# An antibody Fv against an Actinomycetes homeodomain-like domain-containing protein

Target sequence: MAVMARDEIPELRDLRDEYDRARDALMAAIHKHLDAGESNARIARSVDWSREYVARIRKERDAERGDQGDAGAGARG

Starting Fv, with heavy (HC) and light (LC) chains each numbered sequentially: VH: EVQLVQSGAEVKKPGESLNISCKASGYSFTDSFVAWVRQLPGKGLEWMGIIDPGNSDTRYSPSFQGQVTISADKSISTAYLQWRSLKASDSAVYYCARTWFWISWSSLWGRGTLVTVSS VL: QSVLTQPPSVSGAPGQRVTISCAGSSSNIGGGYLVYWYQQLPGTAPKLLIYGNDYRYSGVPDRFSGSKSGTSASLAITGLQAEDEADYYCQSAESSGGTTSVFGTGTKVTVL

Nothing here was measured in a lab: every structure and every effect on binding was computed.

## The light chain loops and their HC neighbour

Introduced together into the starting design, HC Ser104 to Gln and LC Tyr55 to Glu produced a large predicted loss in binding. Ser104 in CDR-H3 had hydrogen-bonded to target Asp24, while Tyr55 in CDR-L2 had rested against target Ala28 and Lys32. The mutant could not be placed reliably, and either mutation could have been responsible.

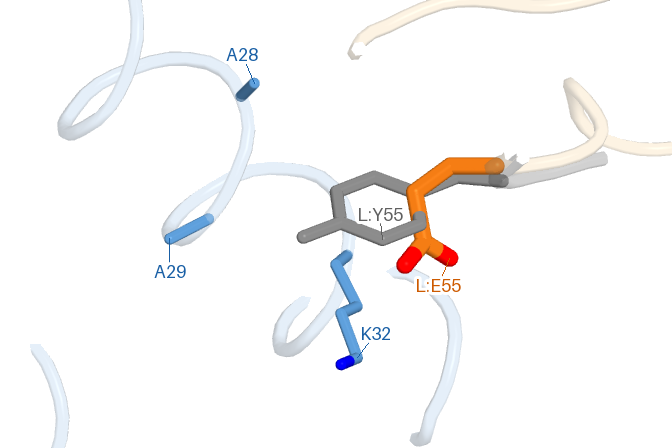
LC Tyr55 to Glu near target Ala28, Ala29 and Lys32, with the old side chain gray, the new one orange and target residues blue. Throughout, dashed lines are the polar contacts of just the one model drawn; only those that persist from model to model count as bonds in the text.

Consider LC Gly52 to Met, which sharply worsened predicted binding. This CDR-L2 glycine had only grazed target Ala28. No dependable complex emerged, so a lack of room for methionine was only an inference.

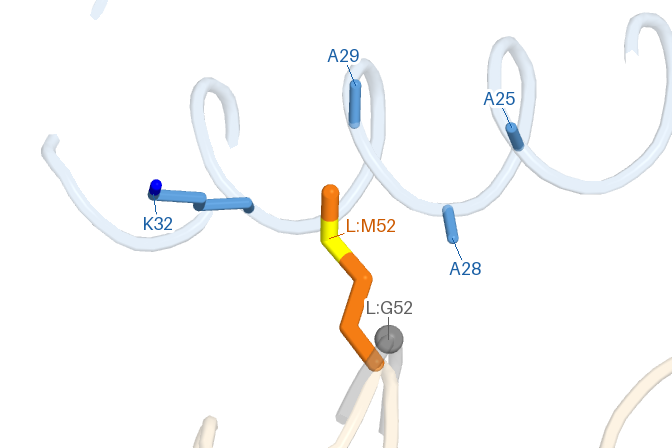
LC Gly52 to Met beside target Ala25, Ala28, Ala29 and Lys32.

Predicted affinity for LC Tyr55 to Lys was badly compromised, again leaving the binding mode uncertain. This time the tyrosine was replaced on its own. Its flat ring probably suited target Ala28 and the hydrocarbon stem of Lys32 better than a flexible, charged side chain did.

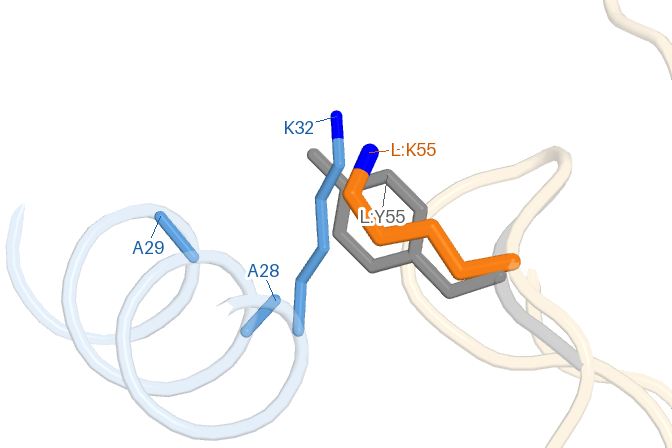
LC Tyr55 to Lys, overlaid on the parent's pose, with target Ala28, Ala29 and Lys32.

With LC Gly32 to Pro applied, binding was predicted to be greatly reduced. The CDR-L1 glycine had made only glancing contact with target Arg21, and the mutant found no convincing placement. Proline restricts the backbone and may have distorted a loop whose Gly31 and Tyr33 both engaged that arginine.

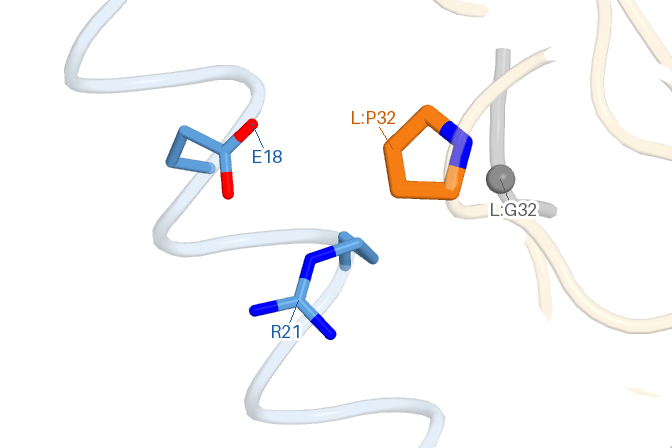
LC Gly32 to Pro near target Glu18 and Arg21.

Introduced into the parent, LC Thr99 to Ser produced a predicted gain in binding. Thr99 in CDR-L3 had hydrogen-bonded to target Asp17, whereas the serine touched and hydrogen-bonded to target Asp20. LC Ser95 picked up Asp17, and the backbone of LC Gly97 lost its bond to target Arg6. Dropping a methyl group while keeping the hydroxyl perhaps let the loop settle against both aspartates. This mutant became the parent.

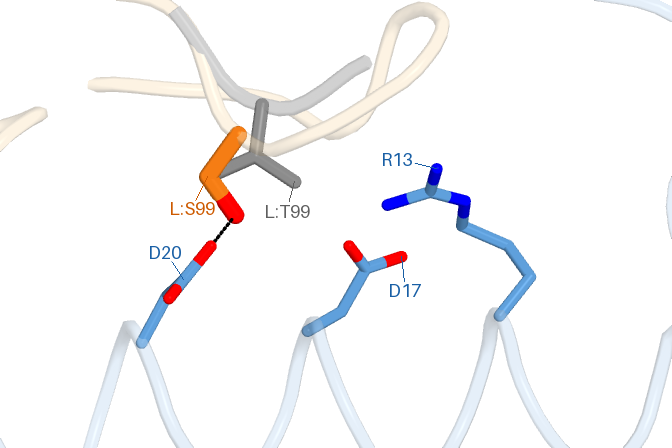
LC Thr99 to Ser with target Arg13, Asp17 and Asp20.

## CDR-H3 and the surrounding loops

Consider HC Ile103 to Asn, which worsened modelled binding. The CDR-H3 isoleucine had lain against target Asp20 and Asp24. Asparagine made a hydrogen bond to Asp24 but gave up that packing. HC Arg59 also lost its salt bridge to target Asp20, along with its unfavourable closeness to Arg16, and HC Trp100 came off target Met27. Even beside acidic residues, a nonpolar fit seemed worth more than the new hydrogen bond.

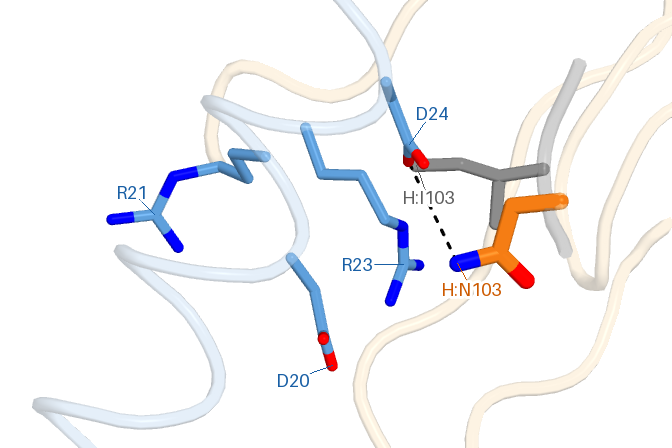
HC Ile103 to Asn among target Asp20, Arg21, Arg23 and Asp24.

Predicted affinity for HC Trp105 to Tyr with LC Tyr33 to Arg fell steeply. Trp105 had covered target Met27, Ala28 and His31, and Tyr33 had leaned on target Arg21. A smaller ring and an arginine facing another arginine were both plausible liabilities, but neither was tested alone, and the mutant gave no trustworthy structure.

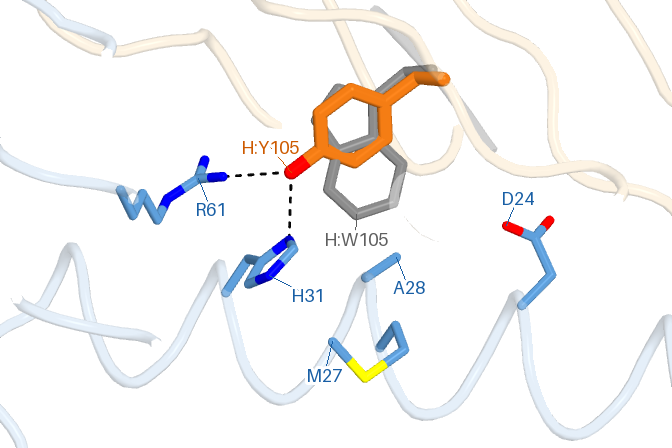
HC Trp105 to Tyr with target Asp24, Met27, Ala28, His31 and Arg61.

With HC Asp31 to Asn and HC Leu108 to Lys applied, binding was predicted to be enhanced. Asp31 in CDR-H1 had formed a salt bridge with target Arg56 but sat close to the like-charged Glu60. Asparagine removed both interactions and only brushed Arg56. Lys108 kept the leucine's contact with target Glu64 and added a salt bridge to Asp67. Elsewhere, LC Tyr33 and LC Ser99 gained hydrogen bonds to target Arg21 and Asp17, respectively. Both mutations plausibly suited this acidic stretch, though their contributions could not be separated. Both were carried forward.

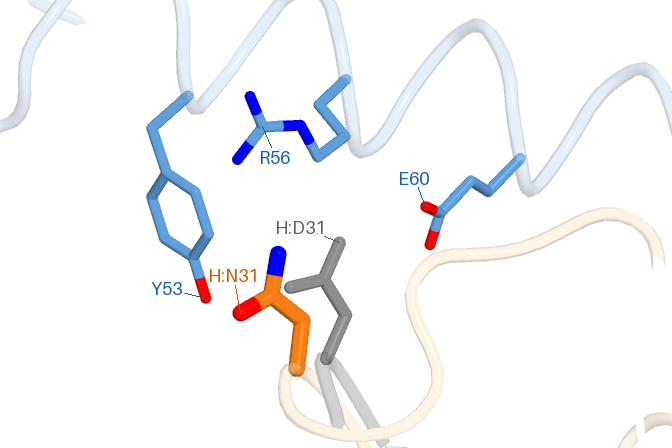
HC Asp31 to Asn near target Tyr53, Arg56 and Glu60.

Introduced into this parent, LC Leu34 to Arg and LC Tyr57 to Ala produced a large predicted loss. Leu34 in CDR-L1 had nestled against target Asp24 and Ala25, while Tyr57 in CDR-L2 had hydrogen-bonded to target Glu64 and touched Gln68. With the complex unresolved, crowding by arginine and loss of the tyrosine both remained possible causes.

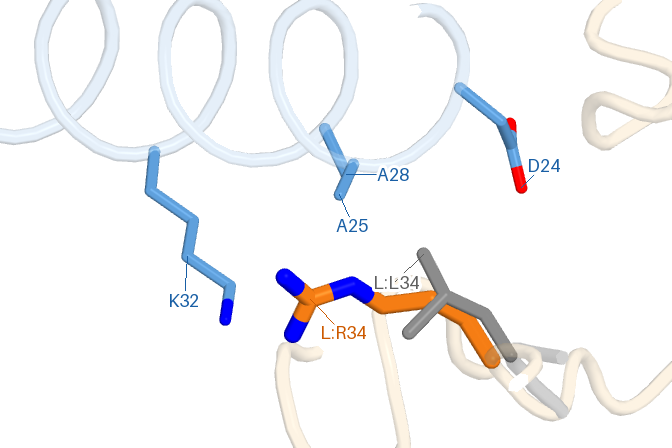
LC Leu34 to Arg, overlaid on the parent's pose, with target Asp24, Ala25, Ala28 and Lys32.

## Around target Glu60 and Glu64

Consider HC Ser107 to Asn, which weakened predicted binding. Asparagine kept the serine's hydrogen bond to target Glu64 and also pressed against that residue, while HC Lys108 lost its own packing there. The larger side chain may simply have displaced its neighbour.

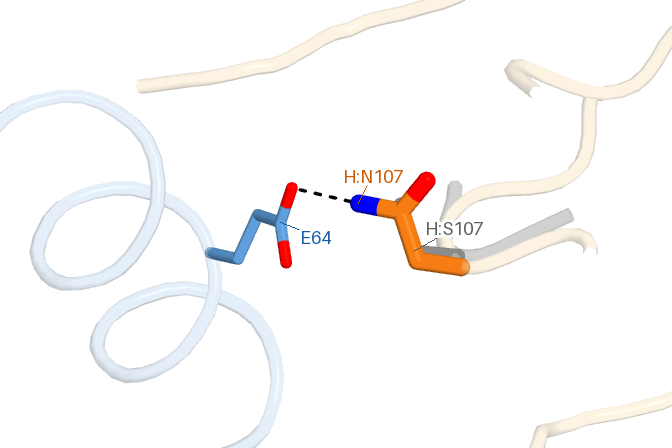
HC Ser107 to Asn beside target Glu64.

Modelled affinity for HC Arg98 to Asp with LC Tyr55 to Gln was severely compromised. Arg98 in CDR-H3 had formed salt bridges with target Glu60 and Glu64, and Tyr55 had lain along target Lys32. The mutant had no reliable binding mode. An aspartate would be expected to repel those glutamates, but replacing Tyr55 had already proved costly alone, so the blame could not be assigned.

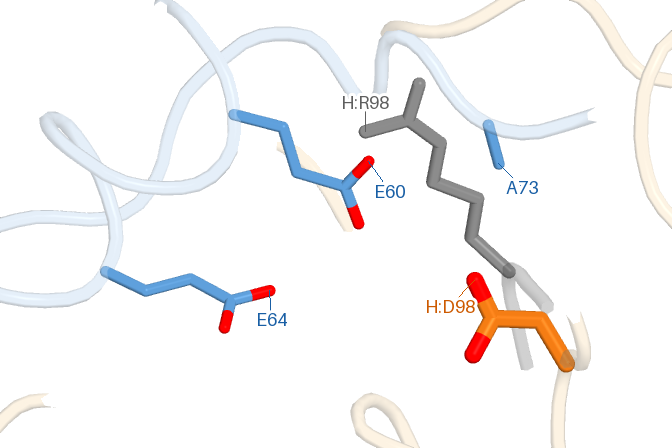
HC Arg98 to Asp with target Glu60, Glu64 and Ala73.

With HC Arg98 to Lys applied, predicted binding improved. Lysine kept the packing and salt bridge with target Glu64 but gave up the bridge to Glu60. HC Asn31 now hydrogen-bonded to Glu60, and HC Trp100 gained both packing and a hydrogen bond with Glu64. The smaller charged group probably left room for these neighbours. This mutant became the parent.

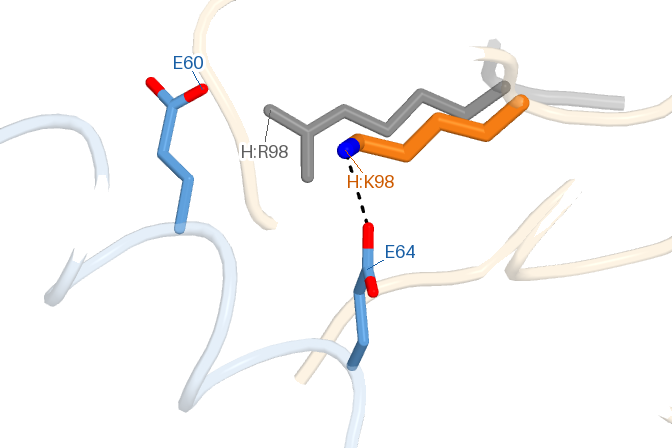
HC Arg98 to Lys with target Glu60 and Glu64.

Introduced into that parent, HC Tyr27 to Trp and HC Lys98 to His produced a large drop in predicted binding. Trp27 in CDR-H1 rested on target Glu60 as the tyrosine had, while His98 offered Glu64 a hydrogen bond in place of a salt bridge. The new hydrogen bonds from HC Asn31 and Trp100 disappeared, as did a backbone bond between HC Val2 and target Ala63. Histidine's mostly neutral side chain was the likelier cause, although the bulkier tryptophan could have contributed.

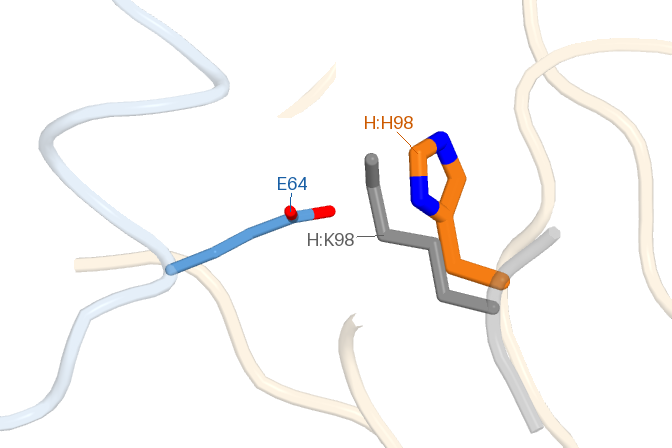
HC Lys98 to His beside target Glu64.

## Along target Asp17 to Asp35

Consider HC Asp57 to Asn with HC Phe101 to Leu, which improved predicted binding. Position 57 in CDR-H2 had no persistent target contact before or after. In CDR-H3, Phe101 had lain against target Asp20 and Arg23, whereas leucine contacted Arg23 and Met27. Leucine against methionine is a good nonpolar match, but shedding a negative charge near an acidic surface might also have helped. Both mutations were kept.

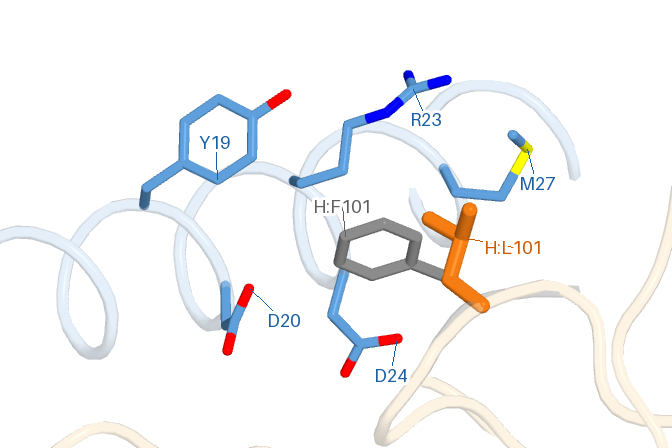
HC Phe101 to Leu among target Tyr19, Asp20, Arg23, Asp24 and Met27.

Predicted affinity for LC Tyr51 to Gly with LC Ser99 to Gly was heavily compromised. Framework Tyr51 had covered target Ala28 and His31 and hydrogen-bonded to Asp35 and the Lys32 backbone, all of which glycine lost. Gly99 kept only a faint touch on target Asp17, where serine had made hydrogen bonds. The binder shifted, with HC Arg59 trading target Asp20 for Glu8 and LC Asp54 pairing with target Lys32. These new salt bridges apparently did not make up for the two lost side chains.

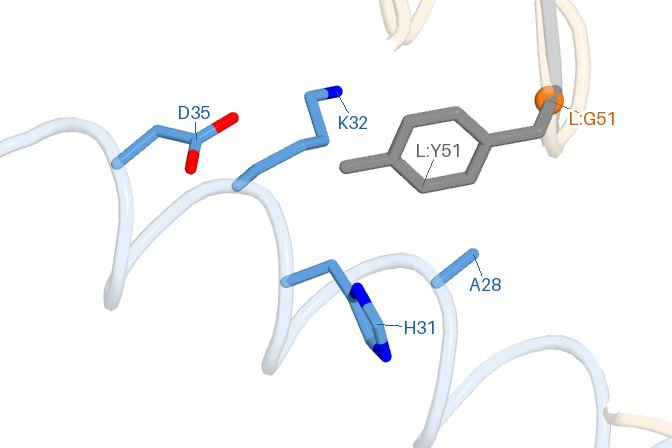
LC Tyr51 to Gly with target Ala28, His31, Lys32 and Asp35.

## The resulting complex

The best design combined LC Thr99 to Ser with HC Asp31 to Asn, Asp57 to Asn, Arg98 to Lys, Phe101 to Leu and Leu108 to Lys. It was predicted to bind far better than the start, with a confidently modelled interface, although the salt bridge from HC Lys108 to target Asp67 did not persist.

Final sequence: VH: EVQLVQSGAEVKKPGESLNISCKASGYSFTNSFVAWVRQLPGKGLEWMGIIDPGNSNTRYSPSFQGQVTISADKSISTAYLQWRSLKASDSAVYYCAKTWLWISWSSKWGRGTLVTVSS VL: QSVLTQPPSVSGAPGQRVTISCAGSSSNIGGGYLVYWYQQLPGTAPKLLIYGNDYRYSGVPDRFSGSKSGTSASLAITGLQAEDEADYYCQSAESSGGSTSVFGTGTKVTVL

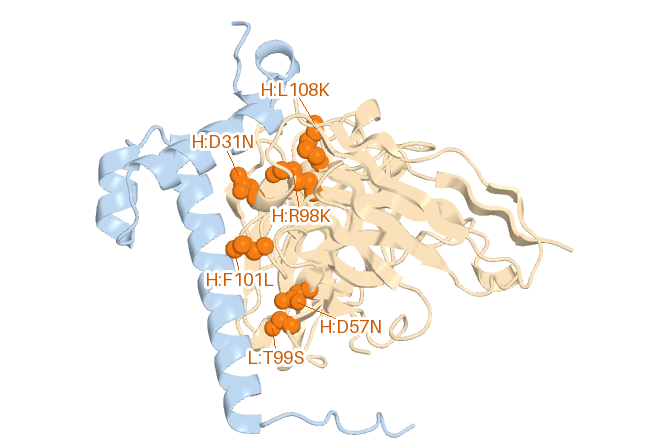
The whole final complex, with the target pale blue, the binder pale orange and side chains that differ from the start as orange spheres.

## What this target wanted from a binder

The predictions favoured aromatic and nonpolar cover over target Met27, Ala28, His31 and Lys32, supplied by HC Trp100, Leu101 and Trp105 and LC Tyr51 and Tyr55. HC Ile103 extended that packing to target Asp20 and Asp24. Of these, only Tyr55 and Ile103 were shown to matter by single mutations.

Small hydroxyl side chains suited the acidic positions: LC Ser95 and Ser99 at target Asp17, HC Ser104 at Asp24 and HC Ser107 at Glu64. Near target Glu60 and Glu64, the predictions preferred lysine at HC 98 and, as a pair, HC Asn31 and Lys108.

They argued against replacing LC Tyr55, putting a polar amide at HC 103 or 107, and adding bulk at LC Gly52 or rigidity at LC Gly32. Every mutant lacking a positive charge at HC 98 also fared badly, though always alongside a second mutation.